Side-chain substitutions in a minibinder against a Nocardioides DUF1801 protein

The binder covered a surface of beta strands and adjoining loops, a mix of aromatic, polar and charged side chains, on a DUF1801 domain-containing protein from Nocardioides. All structures and binding outcomes here were predicted by computer, and none was measured.

Target sequence: MARKFADVESYLASFPDDVRAVLEAVRRAVLRAVPDAEETIAYDMPTYRLDGTALVHFAGWTTFVSLYPMPVFEGALETELAAYRATRGTGRFPLDRPIPYDLIEQVVRAMAAARS

Starting binder sequence: SSEEARRRFKEILAYIFEEFGRILKILAKIAKSDDPDLDDLLDDAINEFKAKAMNYTDEHPPKTERDERIIKEIVEILIKILEKIAELIKKNR

Co-folded model of the target and the binder:
């Protein structure tokens, strides 16, 4: 497969400045949650792997950022996520509102903890 | 064993084809929609397929390099089909 983006940095550079800034902040939130993750591009998406297995992907769109997978959680975390649940396994975060970077970090951290 | 490898290969293909079918149903719903965000929704659906195919094979890897190659080729073909369909739908708007 011919790679459209060599790395996440080149992926981010393909976006307009305002969207790029948001995506850079999402990238930072993911890496705060999983600082040891292998950051790569798979199928033209920023992809984060732990122990050789994909944990999470994000992607930028014209009107939102997507996070996949975003599993169903329990309790207060799922209550906060409900506003962002697109499908049972996908989160969508509209660009016309503040992006909840701390919530994204919490989700990714919880996903990583559940892997072990 | 070669029988275990064949079983794993079939399981991966079944998952991939089932997910492809679900994405086609999503595309059909999007095609009926007057949603102004159609381009985003079409592209997001294709990326969901890409992510699901990759995540499943990461969790359930093929037993041989040959099988891995075949699966990757099939997934790439399916992605190209979805991308072409989305392109044609976008043009028809």
């Amino acid at each position: 497969m011919a790679r459209k983006f060599a790395d996440v940095e080149s992926y981010l550079a393909s976006f307009p400045d305002d969207v790029r800034a948001v995506l850079e902040a999402v990238r930072r939130a993911v890496l705060r949650a999983v600082p040891d993750a292998e950051e790569t591009i798979a199928y033209d998406m920023p992809t984060y792997r732990l122990d050789g297995t994909a944990l999470v992907h994000f992607a930028g769109w014209t009107t939102f950022v997507s996070l996949y997978p975003m599993p169903v959680f329990e309790g207060a975390l799922e209550t906060e996520l409900a506003a962002y649940r697109a499908t049972r396994g996908t989160g969508r975060f509209p660009l016309d509102r503040p992006i909840p970077y701390d919530l994204i970090e919490q989700v990714v951290r919880a996903m990583a903890a559940a892997r072990s | 064993s070669s029988e275990e490898a064949r079983r794993r290969f079939k399981e991966i293909l079944a998952y991939i084809f089932e997910e492809f079918g679900r994405i086609l149903k999503i595309l059909a719903k999007i095609a009926k929609s007057d949603d102004p965000d159609l381009d985003d929704l079409l592209d997001d659906a294709i990326n969901e397929f890409k992510a699901k195919a990759m995540n499943y094979t990461d969790e359930h890897p093929p037993k041989t390099e040959r099988d891995e190659r075949i699966i990757k080729e099939i997934v790439e073909i399916l992605i190209k089909i979805l991308e072409k369909i989305a392109e044609l739908i976008k043009k028809n708007r």

The 93-residue binder met the target mainly through its second helix. Each mutant was built from the best design so far, called the template, and compared with it. Substitutions always refer to the binder, and target residues are identified as such.

1. Lys52Ala + Glu68Lys was expected to reduce affinity sharply. Neither position, in helices 2 and 3 respectively, had kept a regular contact with the target, and the mutant could not be placed reliably. Altered charge or helix stability may have mattered, but the contacts offered no explanation.

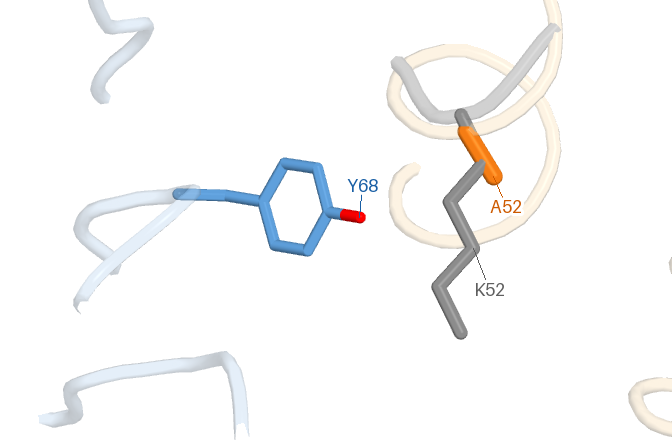
Lys52Ala laid onto the earlier pose near target Tyr68, with the old side chain gray, the new one orange and the target blue. Each close-up shows one of several predicted models, with close polar atoms joined by dashes; the text goes by what most predictions agree on, which may be fewer bonds.

2. Asp58Thr left predicted affinity essentially unchanged. Asp58, in helix 2, had only grazed target Ala54, and threonine found no lasting partner. Neighboring binder Thr57 gained a hydrogen bond to target Tyr43 with no evident net benefit, and the starting design remained the template.

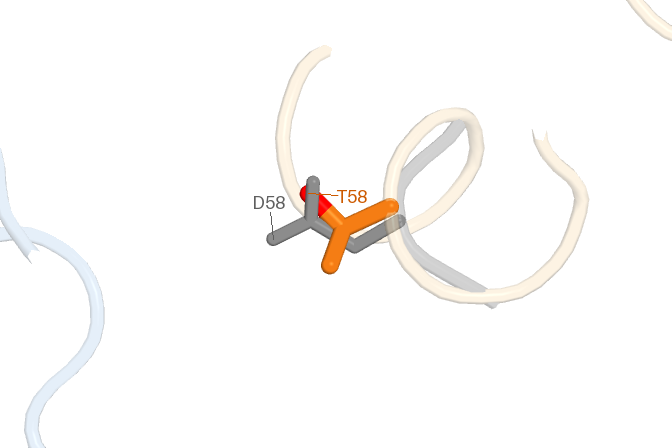
Asp58Thr with the old binder laid onto the new pose and no target residue close enough to be drawn.

3. Asp43Tyr + Glu59Tyr was computed to be highly unfavorable. Both lay in helix 2, where Asp43 had rested against target Trp61 and Glu59 had lacked a regular partner. No credible binding arrangement emerged. Either the added aromatic bulk or the loss of negative charge could have been responsible.

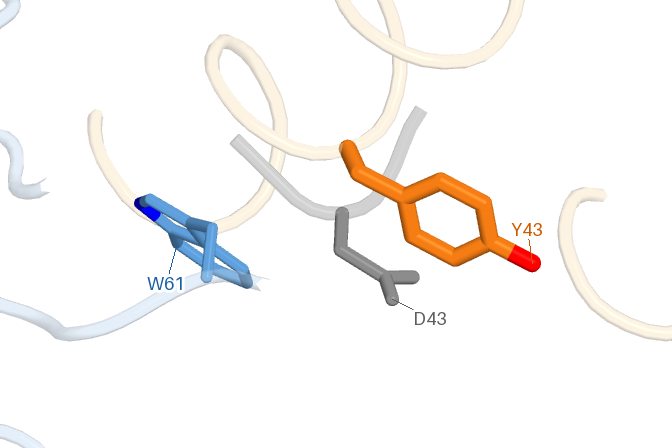
Asp43Tyr laid onto the earlier pose beside target Trp61.

4. Asp44Gln was expected to enhance affinity and became the template. In helix 2, Asp44 had formed a salt bridge with target Arg92. The longer, neutral glutamine instead nestled among target Trp61, Phe64, Ser66, Tyr68 and Thr90, hydrogen-bonding to Ser66 and making a backbone hydrogen bond with Tyr68.

The binder also moved: its Ile26 reached target Thr87 and its Asp37 engaged target Thr63 and Phe64. Contacts from binder Asp40 to target Thr63 and binder Val75 to target Tyr43 disappeared. The gain may have owed as much to this reseating as to the amide itself.

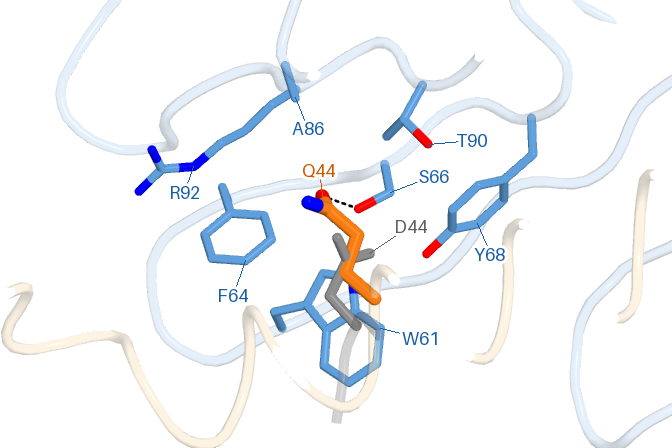
Asp44Gln among target Trp61, Phe64, Ser66, Tyr68, Thr90 and Arg92.

5. Asn55Lys + Glu76Tyr brought a steep fall in predicted affinity. Asn55, in helix 2, had hydrogen-bonded to target His57 and the backbone of target Leu55 while lying against target Ala54 and Pro69. Glu76, in helix 3, had been largely unengaged. The mutant had no dependable pose, plausibly because lysine cannot reproduce a short amide's bonding geometry, although the tyrosine could also have contributed.

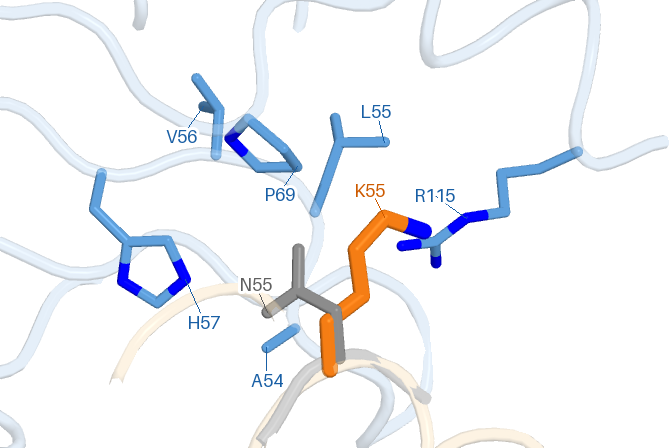
Asn55Lys laid onto the earlier pose near target Ala54, Leu55, His57 and Pro69.

6. Lys52Tyr + Ile79Arg was computed to be strongly unfavorable. Lys52 had leaned on target Pro69 in this template, and Ile79, in helix 3, on target Tyr43. The model could not settle on a complex. A rigid ring at 52 or a charge replacing the hydrophobic group at 79 might each have disturbed the fit.

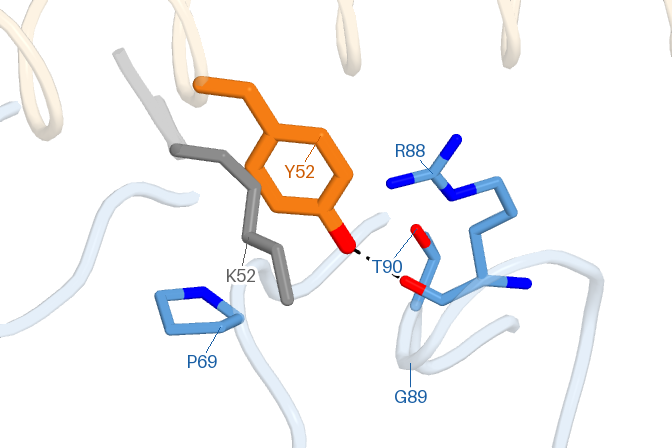
Lys52Tyr near target Pro69, Arg88, Gly89 and Thr90.

7. Glu48Lys was expected to reduce affinity. From helix 2, Glu48 had hydrogen-bonded to target Thr87 and Thr90 and lain against target Tyr68 and Gly89. Lysine held no consistent contact, and the binder adopted another orientation. This single substitution suggested that the threonine-bearing loop needed a hydrogen-bond acceptor, which lysine's side chain is not.

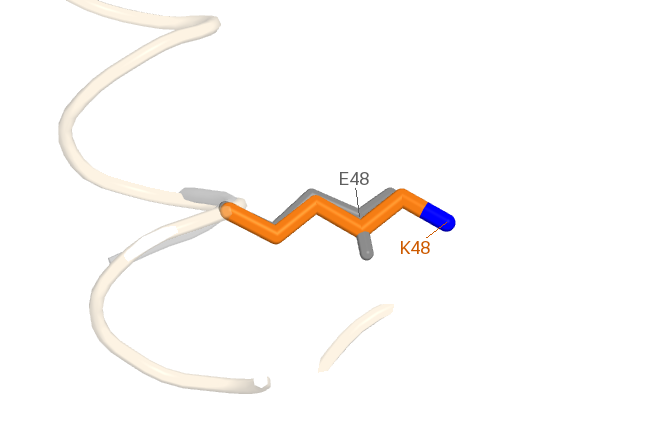
Glu48Lys with the old binder laid onto the new pose and no target residue near enough to be shown.

8. For Glu48Gln + Ala51Met, the computed effect was very unfavorable. Ala51, in helix 2, had fitted against target His57 and Tyr68, and the mutant yielded no trustworthy pose. Glutamine kept the reach of Glu48 but not its charge, while methionine may have been too large for the alanine's space. Their effects could not be separated.

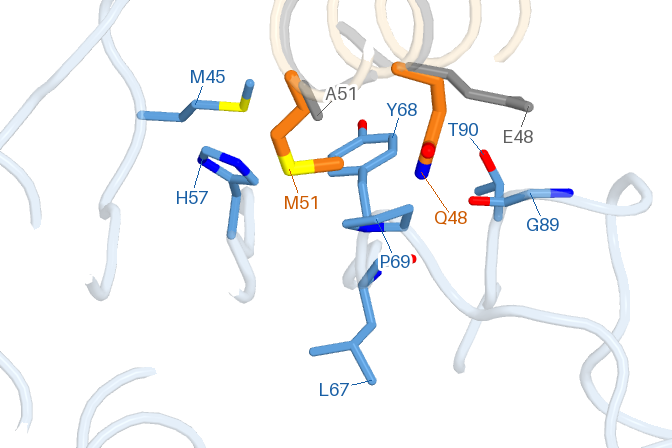
Glu48Gln + Ala51Met laid onto the earlier pose near target Met45, His57, Tyr68, Pro69 and Thr90.

9. Glu48Asp + Glu59Ala was expected to reduce affinity greatly. The shorter Asp48 exchanged the hydrogen bonds with target Thr87 and Thr90 for a salt bridge to target Arg88. Ala59 lost the glutamate's contact with target Thr53 and salt bridge to target Arg115. The binder shifted, its Val75 regaining target Tyr43 while its Ile26 and Asp37 lost their contacts. Keeping a negative charge at 48 was not enough in this pair.

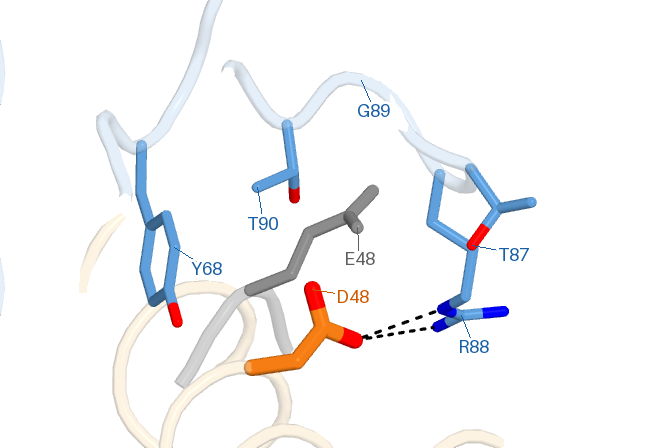
Glu48Asp beside target Tyr68, Thr87, Arg88, Gly89 and Thr90.

10. Glu59Asn + Glu76Asp was computed to be favorable, and both substitutions were carried forward in the new template. Asn59 gave up the salt bridge to target Arg115 and merely brushed that residue and target Thr53 and Ala54. Asp76 came into faint contact with target Tyr43. These contacts did not explain the gain, and neither substitution could be credited alone, but the Arg115 bridge appeared dispensable.

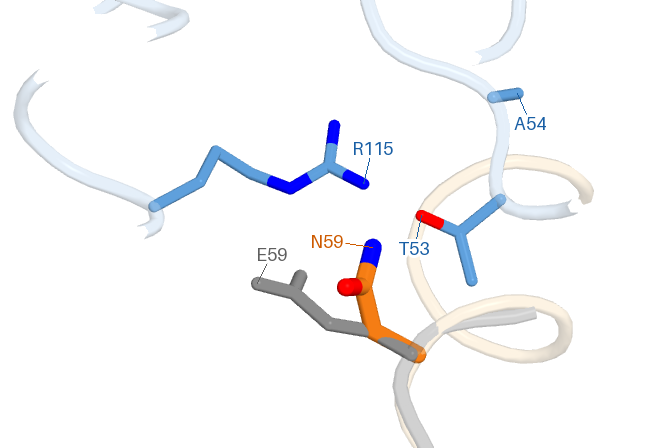
Glu59Asn near target Thr53, Ala54 and Arg115.

11. Predicted affinity dropped heavily with Asp43Arg + Glu48His. Arg43 still lay against target Trp61, but His48 only skimmed target Tyr68, Thr87 and Thr90, without the glutamate's hydrogen bonds. Binder Asp37 lost its hold on target Phe64 and Arg92, and binder Leu41 left Phe64, although binder Val75 reached target Tyr43. The result was consistent with a need for glutamate at 48, though the charge reversal at 43 may also have hurt.

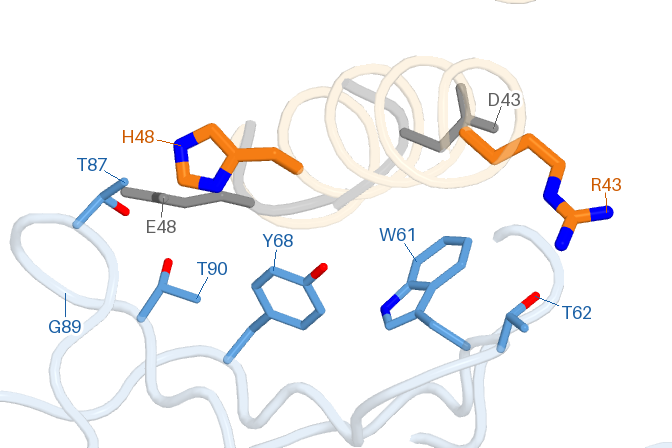
Asp43Arg + Glu48His near target Trp61, Thr62, Tyr68, Thr87 and Thr90.

12. Asp37Leu was computed to be unfavorable. From the loop before helix 2, Asp37 had hydrogen-bonded to target Thr63, touched target Phe64 and formed a salt bridge with target Arg92. Leucine, incapable of those polar interactions, kept no stable contact. A new contact between binder Arg22 and target Arg88 apparently did not compensate.

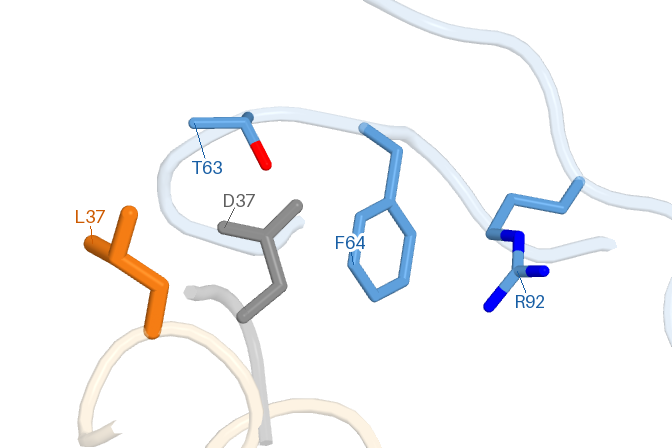
Asp37Leu near target Thr63, Phe64 and Arg92.

13. Leu41Phe was expected to reduce affinity. Phenylalanine at this helix 2 position touched target Phe64 and Arg92, just as leucine had, and binder Gln44 gained a hydrogen bond to Arg92. However, binder Asp37 lost its hydrogen bond to target Thr63, its Phe64 contact and its salt bridge. The larger ring probably displaced that neighbor.

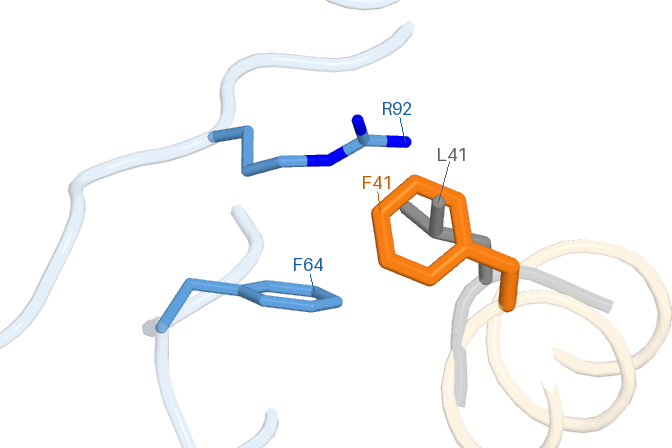
Leu41Phe against target Phe64 and Arg92.

14. Leu41Ala + Ala51Lys was computed to be severely unfavorable, and no convincing complex formed. Alanine removed most of the hydrophobic side chain that had met target Phe64 and Arg92, while lysine put a long, charged group where a methyl had faced target His57 and Tyr68. Lost packing or crowding could each account for the result.

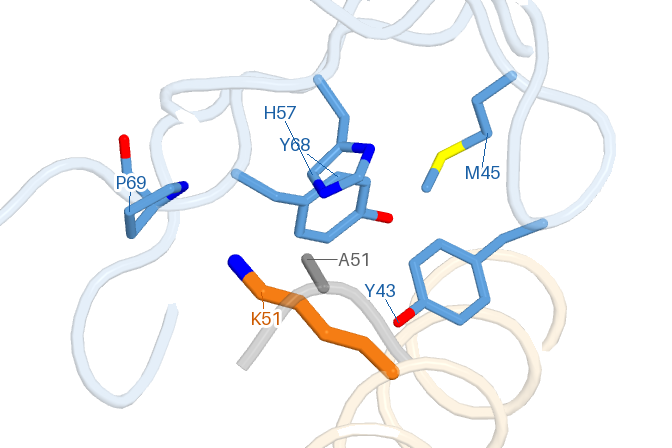
Ala51Lys near target Tyr43, Met45, His57, Tyr68 and Pro69.

15. Gln44Asp was expected to enhance affinity greatly and became the template. The restored aspartate kept the glutamine's hydrogen bond to target Ser66, hydrogen-bonded to target Trp61 and Tyr68, stayed against target Phe64 and formed a salt bridge with target Arg92. Binder Asp76 gained a hydrogen bond to target Tyr43, while binder Asp37 released Arg92 and binder Asn47 left Trp61.

In the starting design, the same aspartate had made only the salt bridge. With Asn59 and Asp76 present and the binder seated differently, it seemed able to satisfy the surrounding hydrogen-bond donors as well. A residue's value can depend on its background.

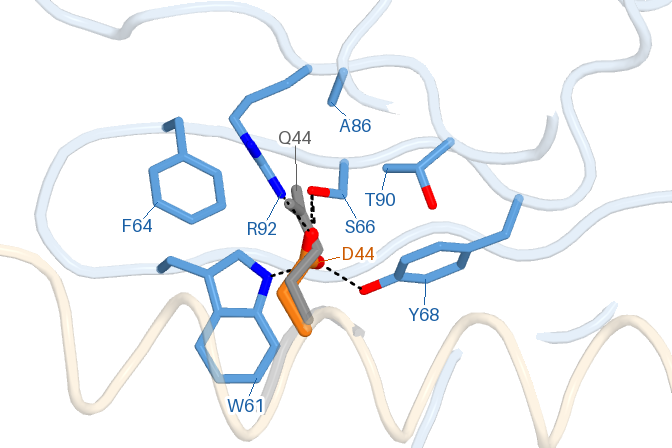
Gln44Asp among target Trp61, Phe64, Ser66, Tyr68, Thr90 and Arg92.

16. Asn55Tyr carried a large predicted loss of affinity. The ring lay against target Tyr43, His57 and Pro69, but the asparagine's hydrogen bonds to His57 and the target Leu55 backbone were gone. Binder Asp58 also lost its salt bridge to target Arg49, and binder Asp76 its hydrogen bond to Tyr43. Aromatic packing seemed a poor exchange for this polar network.

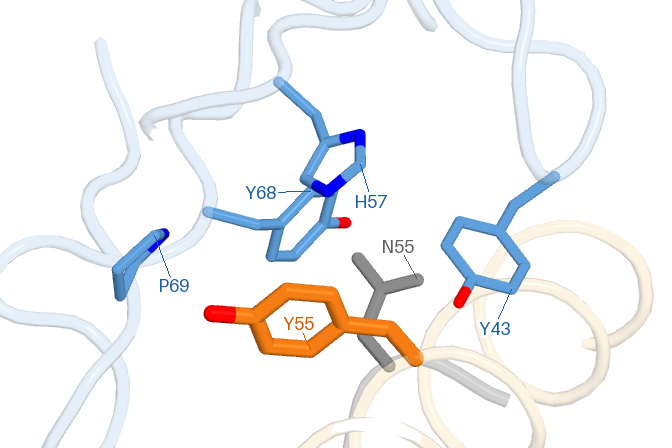
Asn55Tyr near target Tyr43, His57, Tyr68 and Pro69, with the old binder laid onto the new pose.

17. Asn47Val + Asp58Leu was computed to be deeply unfavorable. Asn47, in helix 2, had touched target Met45 and hydrogen-bonded to target Tyr68. Asp58, nearly idle in the starting design, had by now bridged to target Arg49, touched target Thr53 and hydrogen-bonded to the target Ala54 backbone. Neither hydrophobic side chain could supply these polar bonds, which may be why the mutant's placement was unreliable.

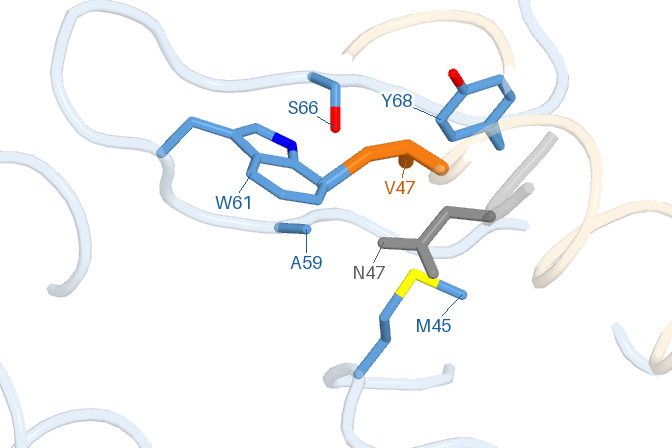
Asn47Val near target Met45, Trp61, Ser66 and Tyr68.

18. Asp40Trp + Ala51Gly was expected to reduce affinity substantially. In helix 2, Trp40 kept contact with target Trp61 and Phe64 but traded the aspartate's hydrogen bonds with target Thr62 for one to target Thr63, against which binder Asp37 no longer rested. Gly51 only grazed target Met45, His57 and Pro69, losing the alanine's fit against His57 and target Tyr68. Glycine also tends to weaken helices, so either substitution could have been costly.

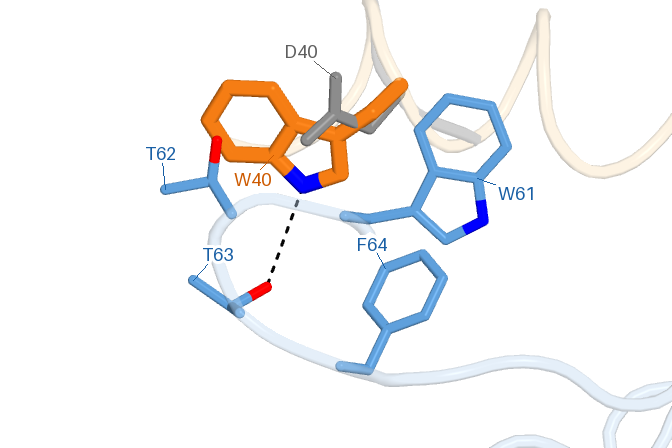
Asp40Trp beside target Trp61, Thr62, Thr63 and Phe64.

The best design overall was mutant 15, with a confidently modelled interface and a predicted affinity far above that of the starting binder. Because position 44 had returned to aspartate, it differed from the start only by Glu59Asn + Glu76Asp.

Final binder sequence: SSEEARRRFKEILAYIFEEFGRILKILAKIAKSDDPDLDDLLDDAINEFKAKAMNYTDNHPPKTERDERIIKEIVDILIKILEKIAELIKKNR

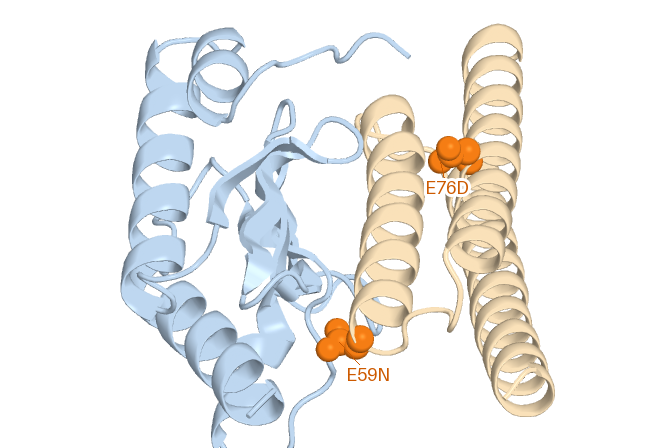
The whole final complex, with the target pale blue, the binder pale orange and the side chains that differ from the start as orange spheres.

Against this target, the predictions favored a second helix bearing precisely sized polar side chains. Binder Asp44 was best in the final background, linking target Trp61, Ser66, Tyr68 and Arg92. Binder Glu48 appeared to need both its length and its charge to hold target Thr87 and Thr90, and binder Asn55 offered a compact amide to target His57 and the Leu55 backbone. Binder Asp37 toward target Thr63 and a medium-sized Leu41 against target Phe64 were each preferred to the single replacement tried.

Evidence from paired substitutions was less direct, but it favored keeping binder Ala51 small without going to glycine, retaining polar Asp40, Asp43, Asn47 and Asp58, and leaving hydrophobic Ile79 against target Tyr43. Binder Asn59 and Asp76 were favored together. The predictions argued against bulky aromatics or positive charges along the contact face of helix 2, and against replacing hydrogen-bonding groups with hydrophobic ones, even beside the target's aromatic rings.